# Shaping a nanobody against a cofactor biosynthesis protein

The surface in question is a patch of loops beside a short stretch of helix, on the dinitrogenase iron-molybdenum cofactor biosynthesis protein from Synergistales. The loops mix acidic residues with glycines and prolines, while the helix presents a glutamate and two arginines.

Target sequence: MRSYIAVPSDGRSEGDPVSERFARASYFLLFDEEGTLQQVIENKAKEAGHGAGGRAVQELSRQGVSVVLAPRVGPKAQGALDAAGIKFSEVTLPITCERAVREYIKQRS

Starting nanobody (VHH) sequence: QVQLQESGGGLVQAGGSLRLSCAVSGITFSRYAFYWYRQAPGKQRELVAIISSVGLTAYADSAKGRFTISRDNTKNTVYLQMDNLKPEDTAVYYCNAEHSSYGYWGQGTQVTVSS

The predicted pose of the binder on its target:
């Protein structure tokens, strides 16, 4: 089973910027362990009045995400990530989704 | 043959404005994301602004509210409008193009902001 790296973005392409917001981003871009974009998920939780972060994490967990790359996550989203066993790795903006993933993969080797 | 040619740099007083241009040839312009980087003497090159192939933008904190990146797909040109310039904005500014791990760099244009 593949393990995905999720990146929030307001665009659908790996060349689009990483979103400043995790829970309110339009999309999550799912990359494989080689840094190849495999899926683009619309973030339907972004419109929730409350609990958007937890709902987003629940969907990412369902999709097999093992790590989230974002500039920050809120405390409720962090708790949900911890409970789901999903790692959070901080990204310094601005950066494109593909560059963020490339740097993450380079660092863990 | 791919070419990225920056222009519009020069000497300007603090508080002034400059508009940088990056004329692009030899690629399918609309498929590329574009970047402005800058490098001051003795410092590392830093990313200033991003514009994606679909026009989504992002900025470094130092540029937010003062700089605007834009693109014109009919002229194959990327712009950086720089307002309220400060001496710390003095640097060589570089245009960079990227698509699916293919990347190209311009030669840079000098921006010098005097007090």
């Amino acid at each position: 089973m593949r393990s995905y790296i999720a990146v929030p973005s307001d665009g659908r392409s790996e060349g689009d910027p990483v979103s400043e917001r995790f829970a309110r981003a339009s999309y999550f871009l799912l990359f494989d362990e080689e840094g190849t974009l495999q899926q683009v998920i619309e973030n339907k939780a972004k419109e929730a009045g409350h609990g958007a972060g937890g709902r987003a994490v629940q969907e990412l967990s369902r999709q097999g995400v093992s790590v989230v790359l974002a500039p920050r996550v809120g405390p409720k989203a962090q708790g949900a990530l911890d409970a789901a066993g999903i790692k959070f790795s901080e990204v310094t903006l601005p950066i494109t989704c593909e560059r963020a993933v490339r740097e993450y993969i380079k660092q863990r080797s | 043959q791919v070419q990225l040619q920056e222009s519009g740099g020069g000497l300007v007083q603090a508080g002034g404005s400059l508009r940088l241009s990056c004329a692009v040839s030899g690629i399918t312009f609309s498929r590329y994301a574009f970047y402005w980087y800058r490098q001051a003497p003795g410092k590392q090159r830093e990313l200033v602004a991003i514009i994606s192939s679909v026009g989504l933008t992002a900025y470094a904190d130092s540029a937010k509210g003062r700089f605007t990146i834009s693109r014109d797909n009919t002229k194959n040109t990327v712009y950086l409008q720089m307002d309220n310039l400060k001496p710390e904005d003095t640097a060589v500014y570089y245009c960079n193009a990227e698509h699916s791990s293919y990347g190209y760099w311009g030669q840079g244009t000098q921006v010098t902001v005097s007090s």

All structures and binding outcomes here come from a predictive model, and none has been measured. Residues are numbered sequentially along each chain, without an antibody numbering scheme. Every substitution is in the binder, and each variant is compared with the working design, the best one so far. The starting nanobody has no reliable placement on the target.

## 1. S52N and E98Y

Combining S52N in CDR2 with E98Y in CDR3 gives a predicted loss. A small hydroxyl becomes an amide and an acid becomes an aromatic ring, but neither design is placed reliably enough to show why this hurts.

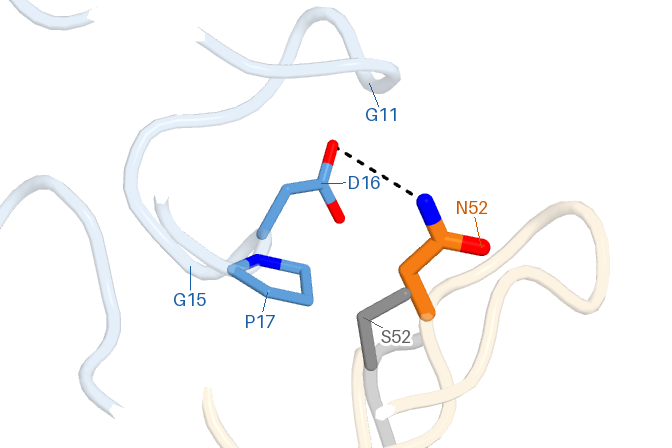
S52N beside target G11, G15, D16 and P17, with the old side chain gray, the new one orange and target residues blue. Each close-up shows one of several predicted models, with close polar atoms joined by dashes; the description keeps to bonds found in a majority of the models.

## 2. Y59F and E98Q

With Y59F in CDR2 and E98Q in CDR3, the variant is inferior by the score. It loses a hydroxyl and a negative charge, and there are no dependable contacts to tell their effects apart.

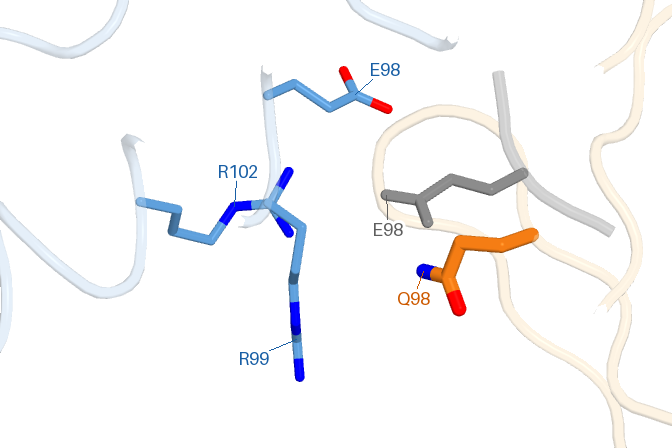
Binder E98Q with target E98, R99 and R102.

## 3. S52K

S52K alone is expected to make a weaker binder. A long, positive side chain might seem suited to acidic loops, yet adding it here in CDR2 leaves the placement unresolved.

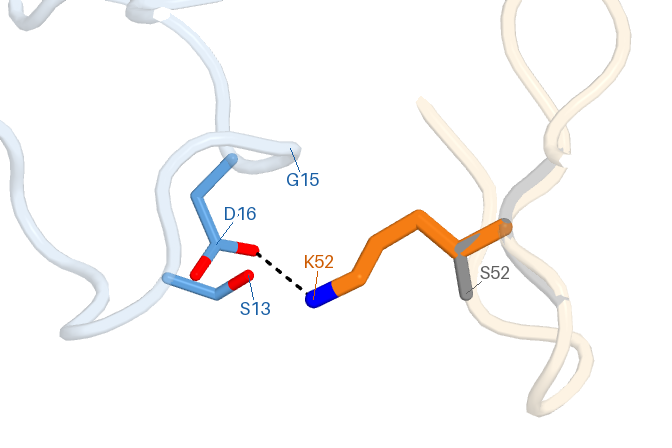
S52K near target S13, G15 and D16, with the old binder laid onto the new pose.

## 4. S52A and Y59R

The CDR2 pair S52A and Y59R brings a predicted loss. One removes a hydroxyl and the other trades a ring for a positive charge. With the pose still uncertain, the cause is unknown.

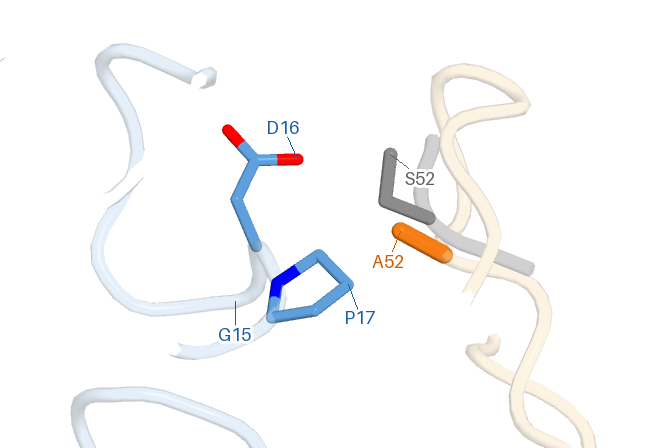
S52A with target G15, D16 and P17.

## 5. I50A and S100D

I50A in CDR2, together with S100D in CDR3, is inferior by the score. The binder gives up hydrophobic bulk and gains an acid, without settling on the target.

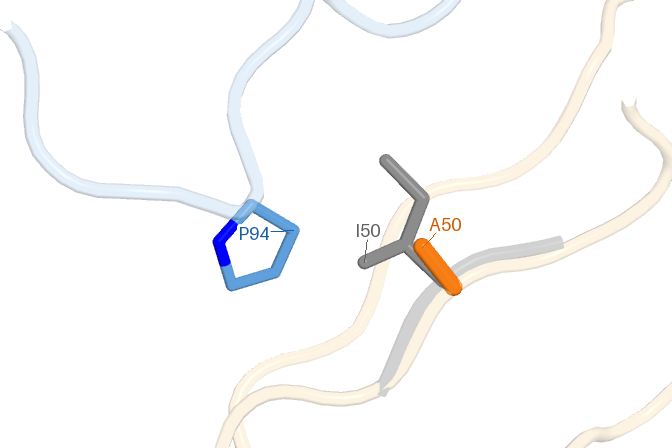
I50A near target P94, with the old binder overlaid on the new pose.

## 6. Y59S

Y59S yields a predicted loss. Shrinking this CDR2 side chain is the only change, so the ring may be useful, although no trustworthy contact shows how.

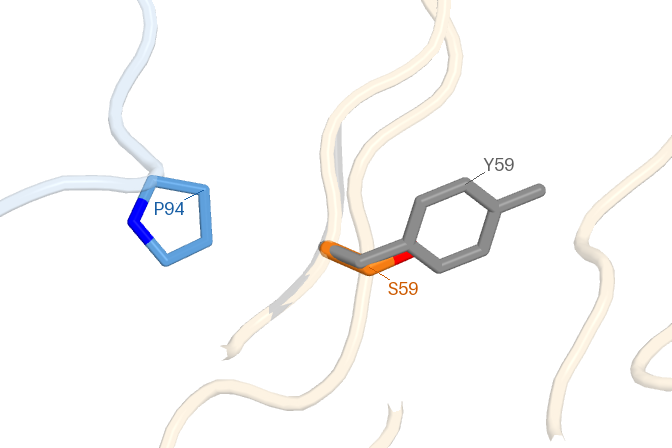
Y59S beside target P94.

## 7. L56I

L56I leaves the prediction about level. The CDR2 side chain keeps its size and hydrophobicity, and the placement remains uncertain. The starting sequence is still the working design.

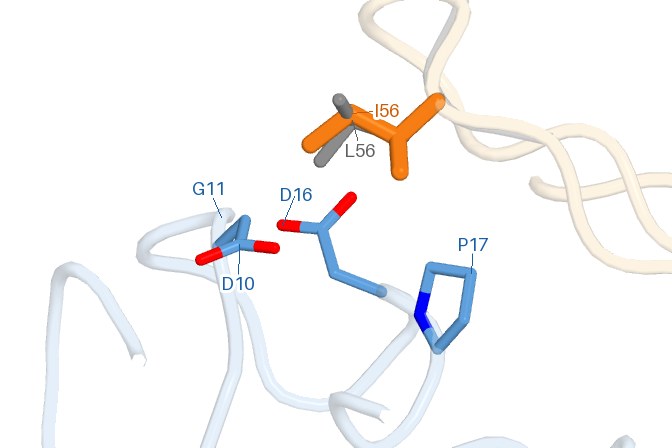
L56I with target D10, G11, D16 and P17.

## 8. A58Q and S101R

With A58Q in CDR2 and S101R in CDR3, the modelled interface improves, and a credible pose appears. Binder Q58 lies against target P17, L93 and P94 and hydrogen-bonds to the backbone of target V18 and I95. Its amide can both donate and accept hydrogen bonds, which suits it to bridging these two loops.

Binder R101 only grazes target E98 and R102. The contacts point toward glutamine, but this variant alone cannot assign credit. Both substitutions enter the working design.

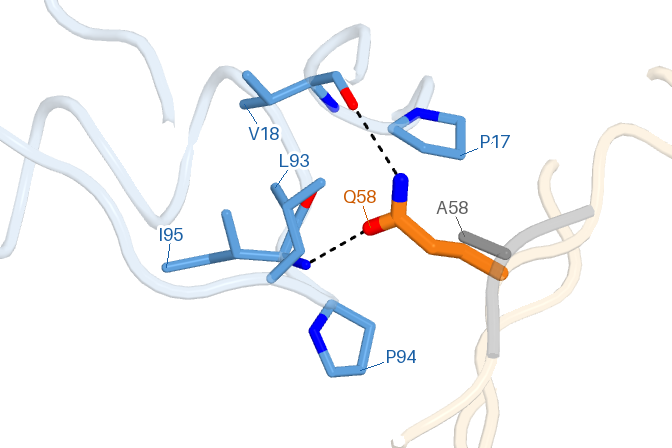
A58Q among target P17, V18, L93, P94 and I95.

## 9. Y59N and R101W

Y59N in CDR2 plus R101W in CDR3 produces a large predicted loss, and the pose becomes unreliable again. Beforehand, binder Y59 only brushes target P94, and binder R101 is similarly peripheral. Such light contacts do not explain the size of the loss.

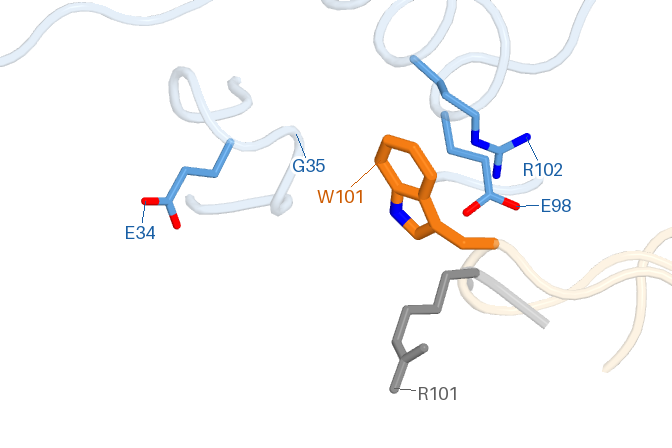
R101W with target E34, G35, E98 and R102.

## 10. I50V and S52N

The modelled interface deteriorates with the CDR2 pair I50V and S52N. Binder I50 rests against target P94, I95 and T96, whereas the shorter valine reaches only P94. Binder N52 keeps serine's hydrogen bond to target D16, but its packing shifts from D16 to P17.

Elsewhere, binder L56 loses its packing against target D16 and P17, while binder Y35 gains a hydrogen bond to the target T96 backbone. The lost packing plausibly outweighs that bond, though neither substitution can be blamed alone.

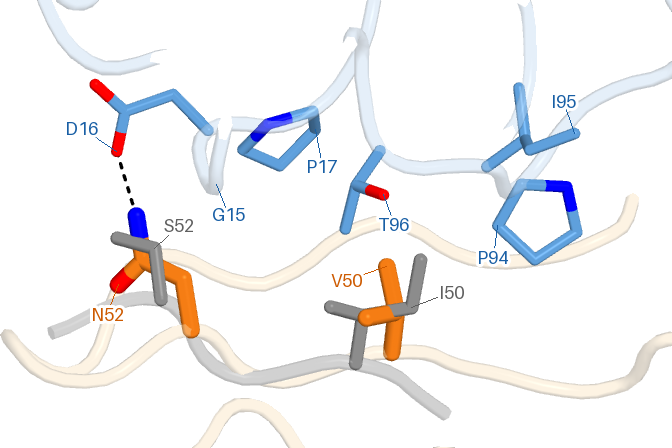
I50V and S52N with target G15, D16, P17, P94, I95 and T96.

## 11. R101S

The reversion R101S makes little difference by the score. Serine still skims target E98 and drops arginine's faint contact with target R102. Because this variant differs from the start only by A58Q, it identifies glutamine as the main source of the gain in variant 8. The working design keeps R101.

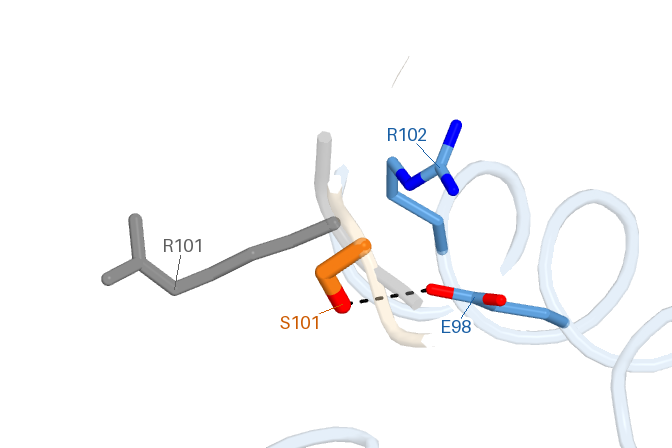
R101S beside target E98 and R102.

## 12. V54N

V54N in CDR2 is expected to make a stronger binder. Valine hardly reaches target D16 and offers its carboxylate no polar partner. Asparagine donates a hydrogen bond to it, which probably explains the gain. N54 is carried forward.

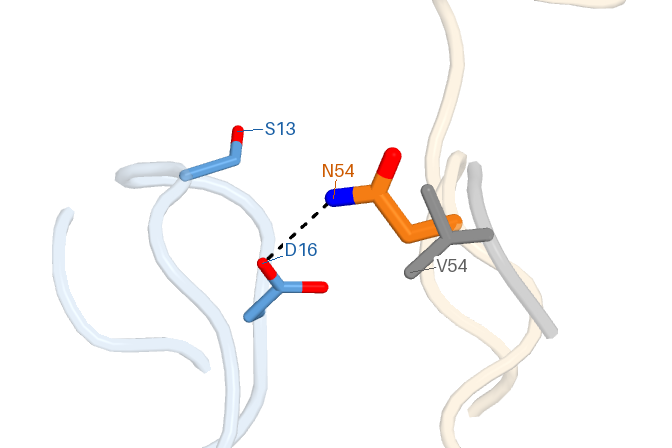
V54N with target S13 and D16.

## 13. A33I

A33I in CDR1 brings a large predicted gain. Alanine makes only glancing contact with target G15, while isoleucine fits against it. Glycine has no side chain, so a larger neighbor can approach its backbone closely. Binder K64 also gains a salt bridge with target E20, so part of the benefit may come from a shift in how the nanobody sits. I33 joins the working design.

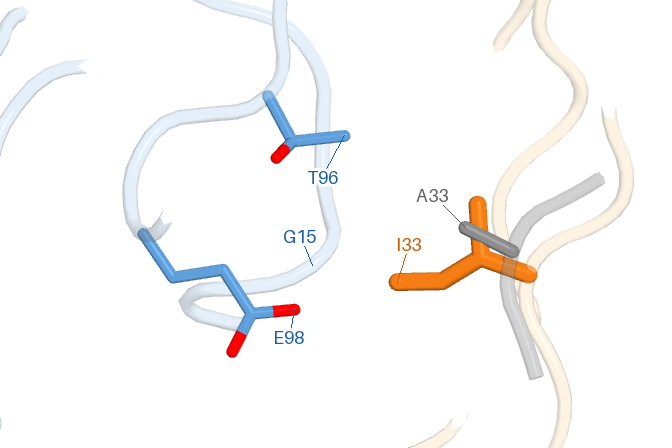
A33I near target G15, T96 and E98.

## 14. I33S and Y102K

I33S in CDR1 with Y102K in CDR3 is superior by the score. Serine replaces isoleucine's packing against target G15 with a hydrogen bond to its backbone. Neither tyrosine nor lysine at binder position 102 holds a steady contact with the target.

Hydrogen bonds also appear from binder Y35 to target T96, binder N96 to target R99, and binder R101 to the target E34 backbone. The smaller serine may let the surfaces settle together, but an indirect effect of K102 cannot be excluded. Both substitutions are kept.

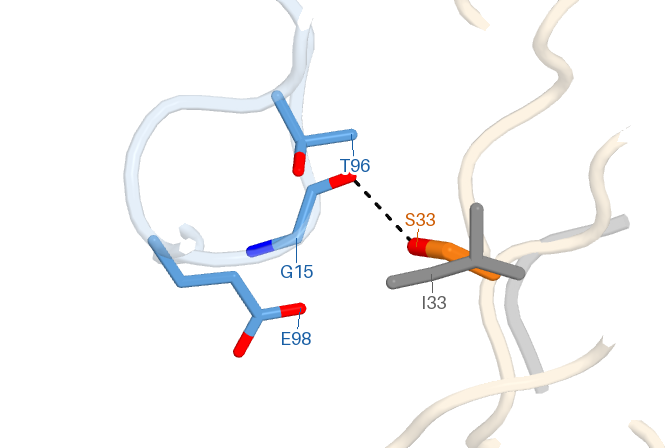
I33S near target G15, T96 and E98.

## 15. Q58V

With Q58V, the modelled interface deteriorates sharply. Valine still meets target P17 and P94 but loses L93, and its side chain cannot hydrogen-bond to the backbone of target V18 and I95. This CDR2 position appears to need glutamine's reach and polar tip.

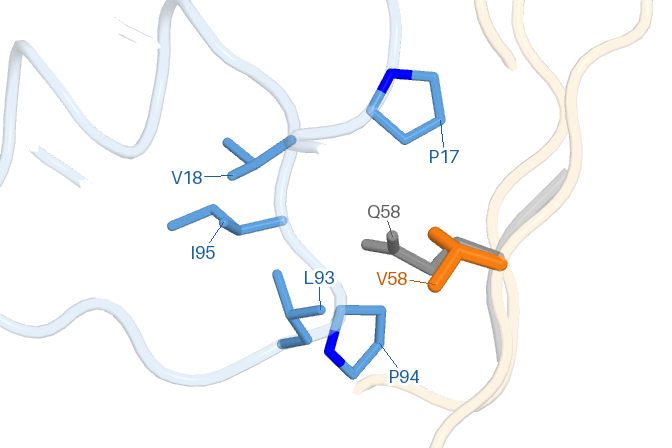
Q58V among target P17, V18, L93, P94 and I95.

## 16. S52H

S52H is expected to make a far weaker binder. Binder S52 nestles against target D16 and hydrogen-bonds to it, whereas the histidine variant has no dependable placement. The ring may be too bulky for this part of CDR2.

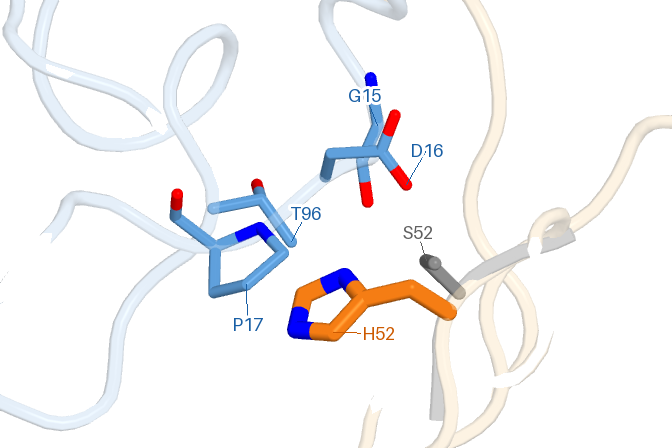
S52H with target G15, D16, P17 and T96.

## 17. T57W

T57W leaves predicted binding essentially unchanged. Both side chains merely brush target P17, suggesting that this CDR2 position directs added bulk away from the interface. The working design retains T57.

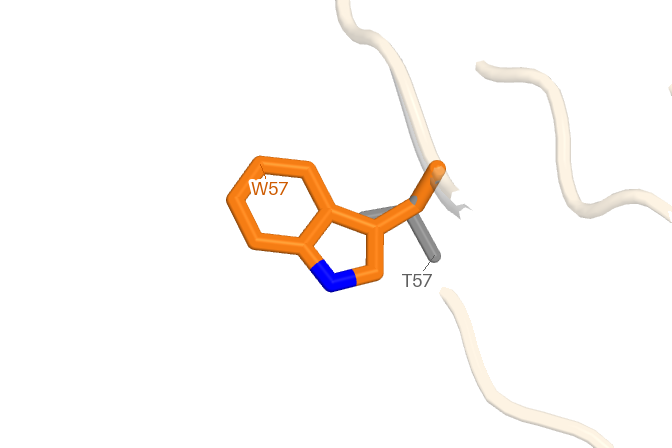
T57W, with no target residue close enough to be drawn.

## 18. L56F

L56F in CDR2 is about even by the score. Leucine covers target D16 and P17, and phenylalanine extends that coverage to D10 and G11. The wider contact brings no evident benefit, perhaps because a nonpolar ring gains little from an acidic loop edge. L56 stays.

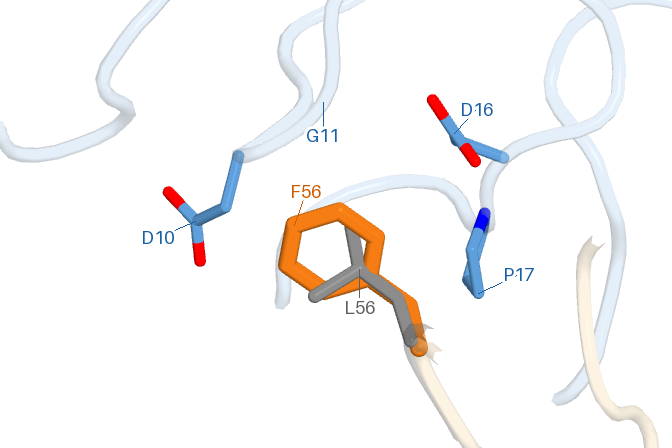
L56F beside target D10, G11, D16 and P17.

## 19. E98N

E98N in CDR3 causes a large predicted loss. Binder E98 forms salt bridges with target R99 and R102, despite lying near the like charge of target E98. Neutral asparagine only grazes target E98 and R99, and binder Y35 and N96 lose their hydrogen bonds to target R99. The acid probably holds that arginine in place for its other partners, a benefit that seems to outweigh the repulsion.

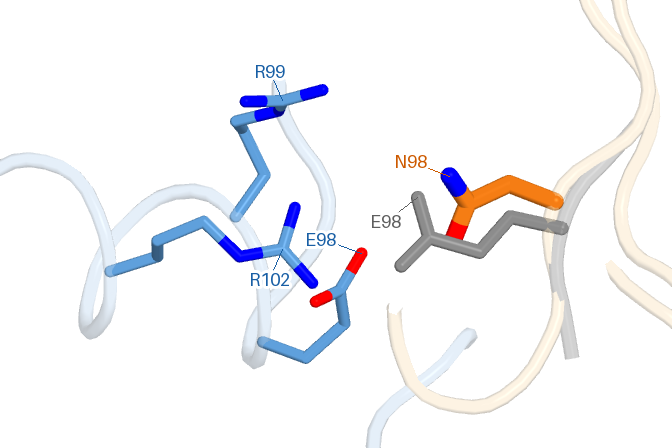
Binder E98N with target E98, R99 and R102.

## What this target wants from a binder

The best design is variant 14, which carries A33S, V54N, A58Q, S101R and Y102K relative to the start. It has a confidently modelled interface and is expected to be a far stronger binder than the starting nanobody.

Final sequence: QVQLQESGGGLVQAGGSLRLSCAVSGITFSRYSFYWYRQAPGKQRELVAIISSNGLTQYADSAKGRFTISRDNTKNTVYLQMDNLKPEDTAVYYCNAEHSRKGYWGQGTQVTVSS

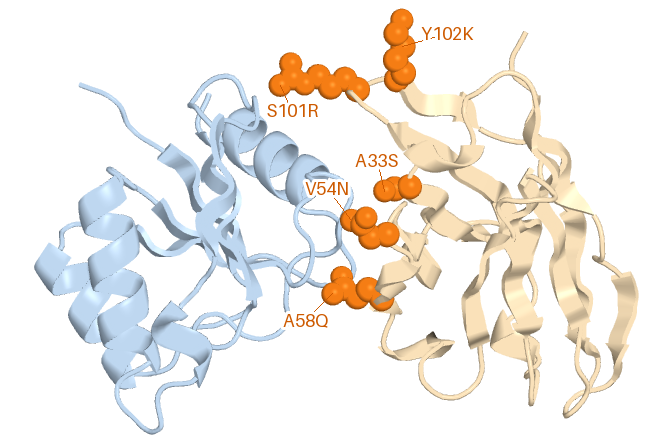
The final complex, with the target pale blue, the binder pale orange and side chains that differ from the start as orange spheres.

Along the target's loops, the predictions favor well-placed polar side chains. Glutamine at binder position 58 bridges the backbone of target V18 and I95, while binder S52 and N54 both hydrogen-bond to target D16. Binder position 33 can engage target G15 through isoleucine packing or, as in the best design, a serine hydrogen bond. Hydrophobic residues surround these bonds: binder L47, I50 and A60 meet target P94, and binder L56 covers target D16 and P17.

At the helix, the predictions favor an acid at binder position 98, paired with target R99 and R102. Binder Y35, Y37 and N96 add hydrogen bonds to target R99.

They disfavor replacing Q58 with a short nonpolar residue, neutralizing binder E98 and enlarging S52. Every variant that shortens I50 or replaces Y59 also fares worse, although most carry a second substitution. Extra aromatic bulk at binder positions 56 and 57 is tolerated but offers no predicted gain.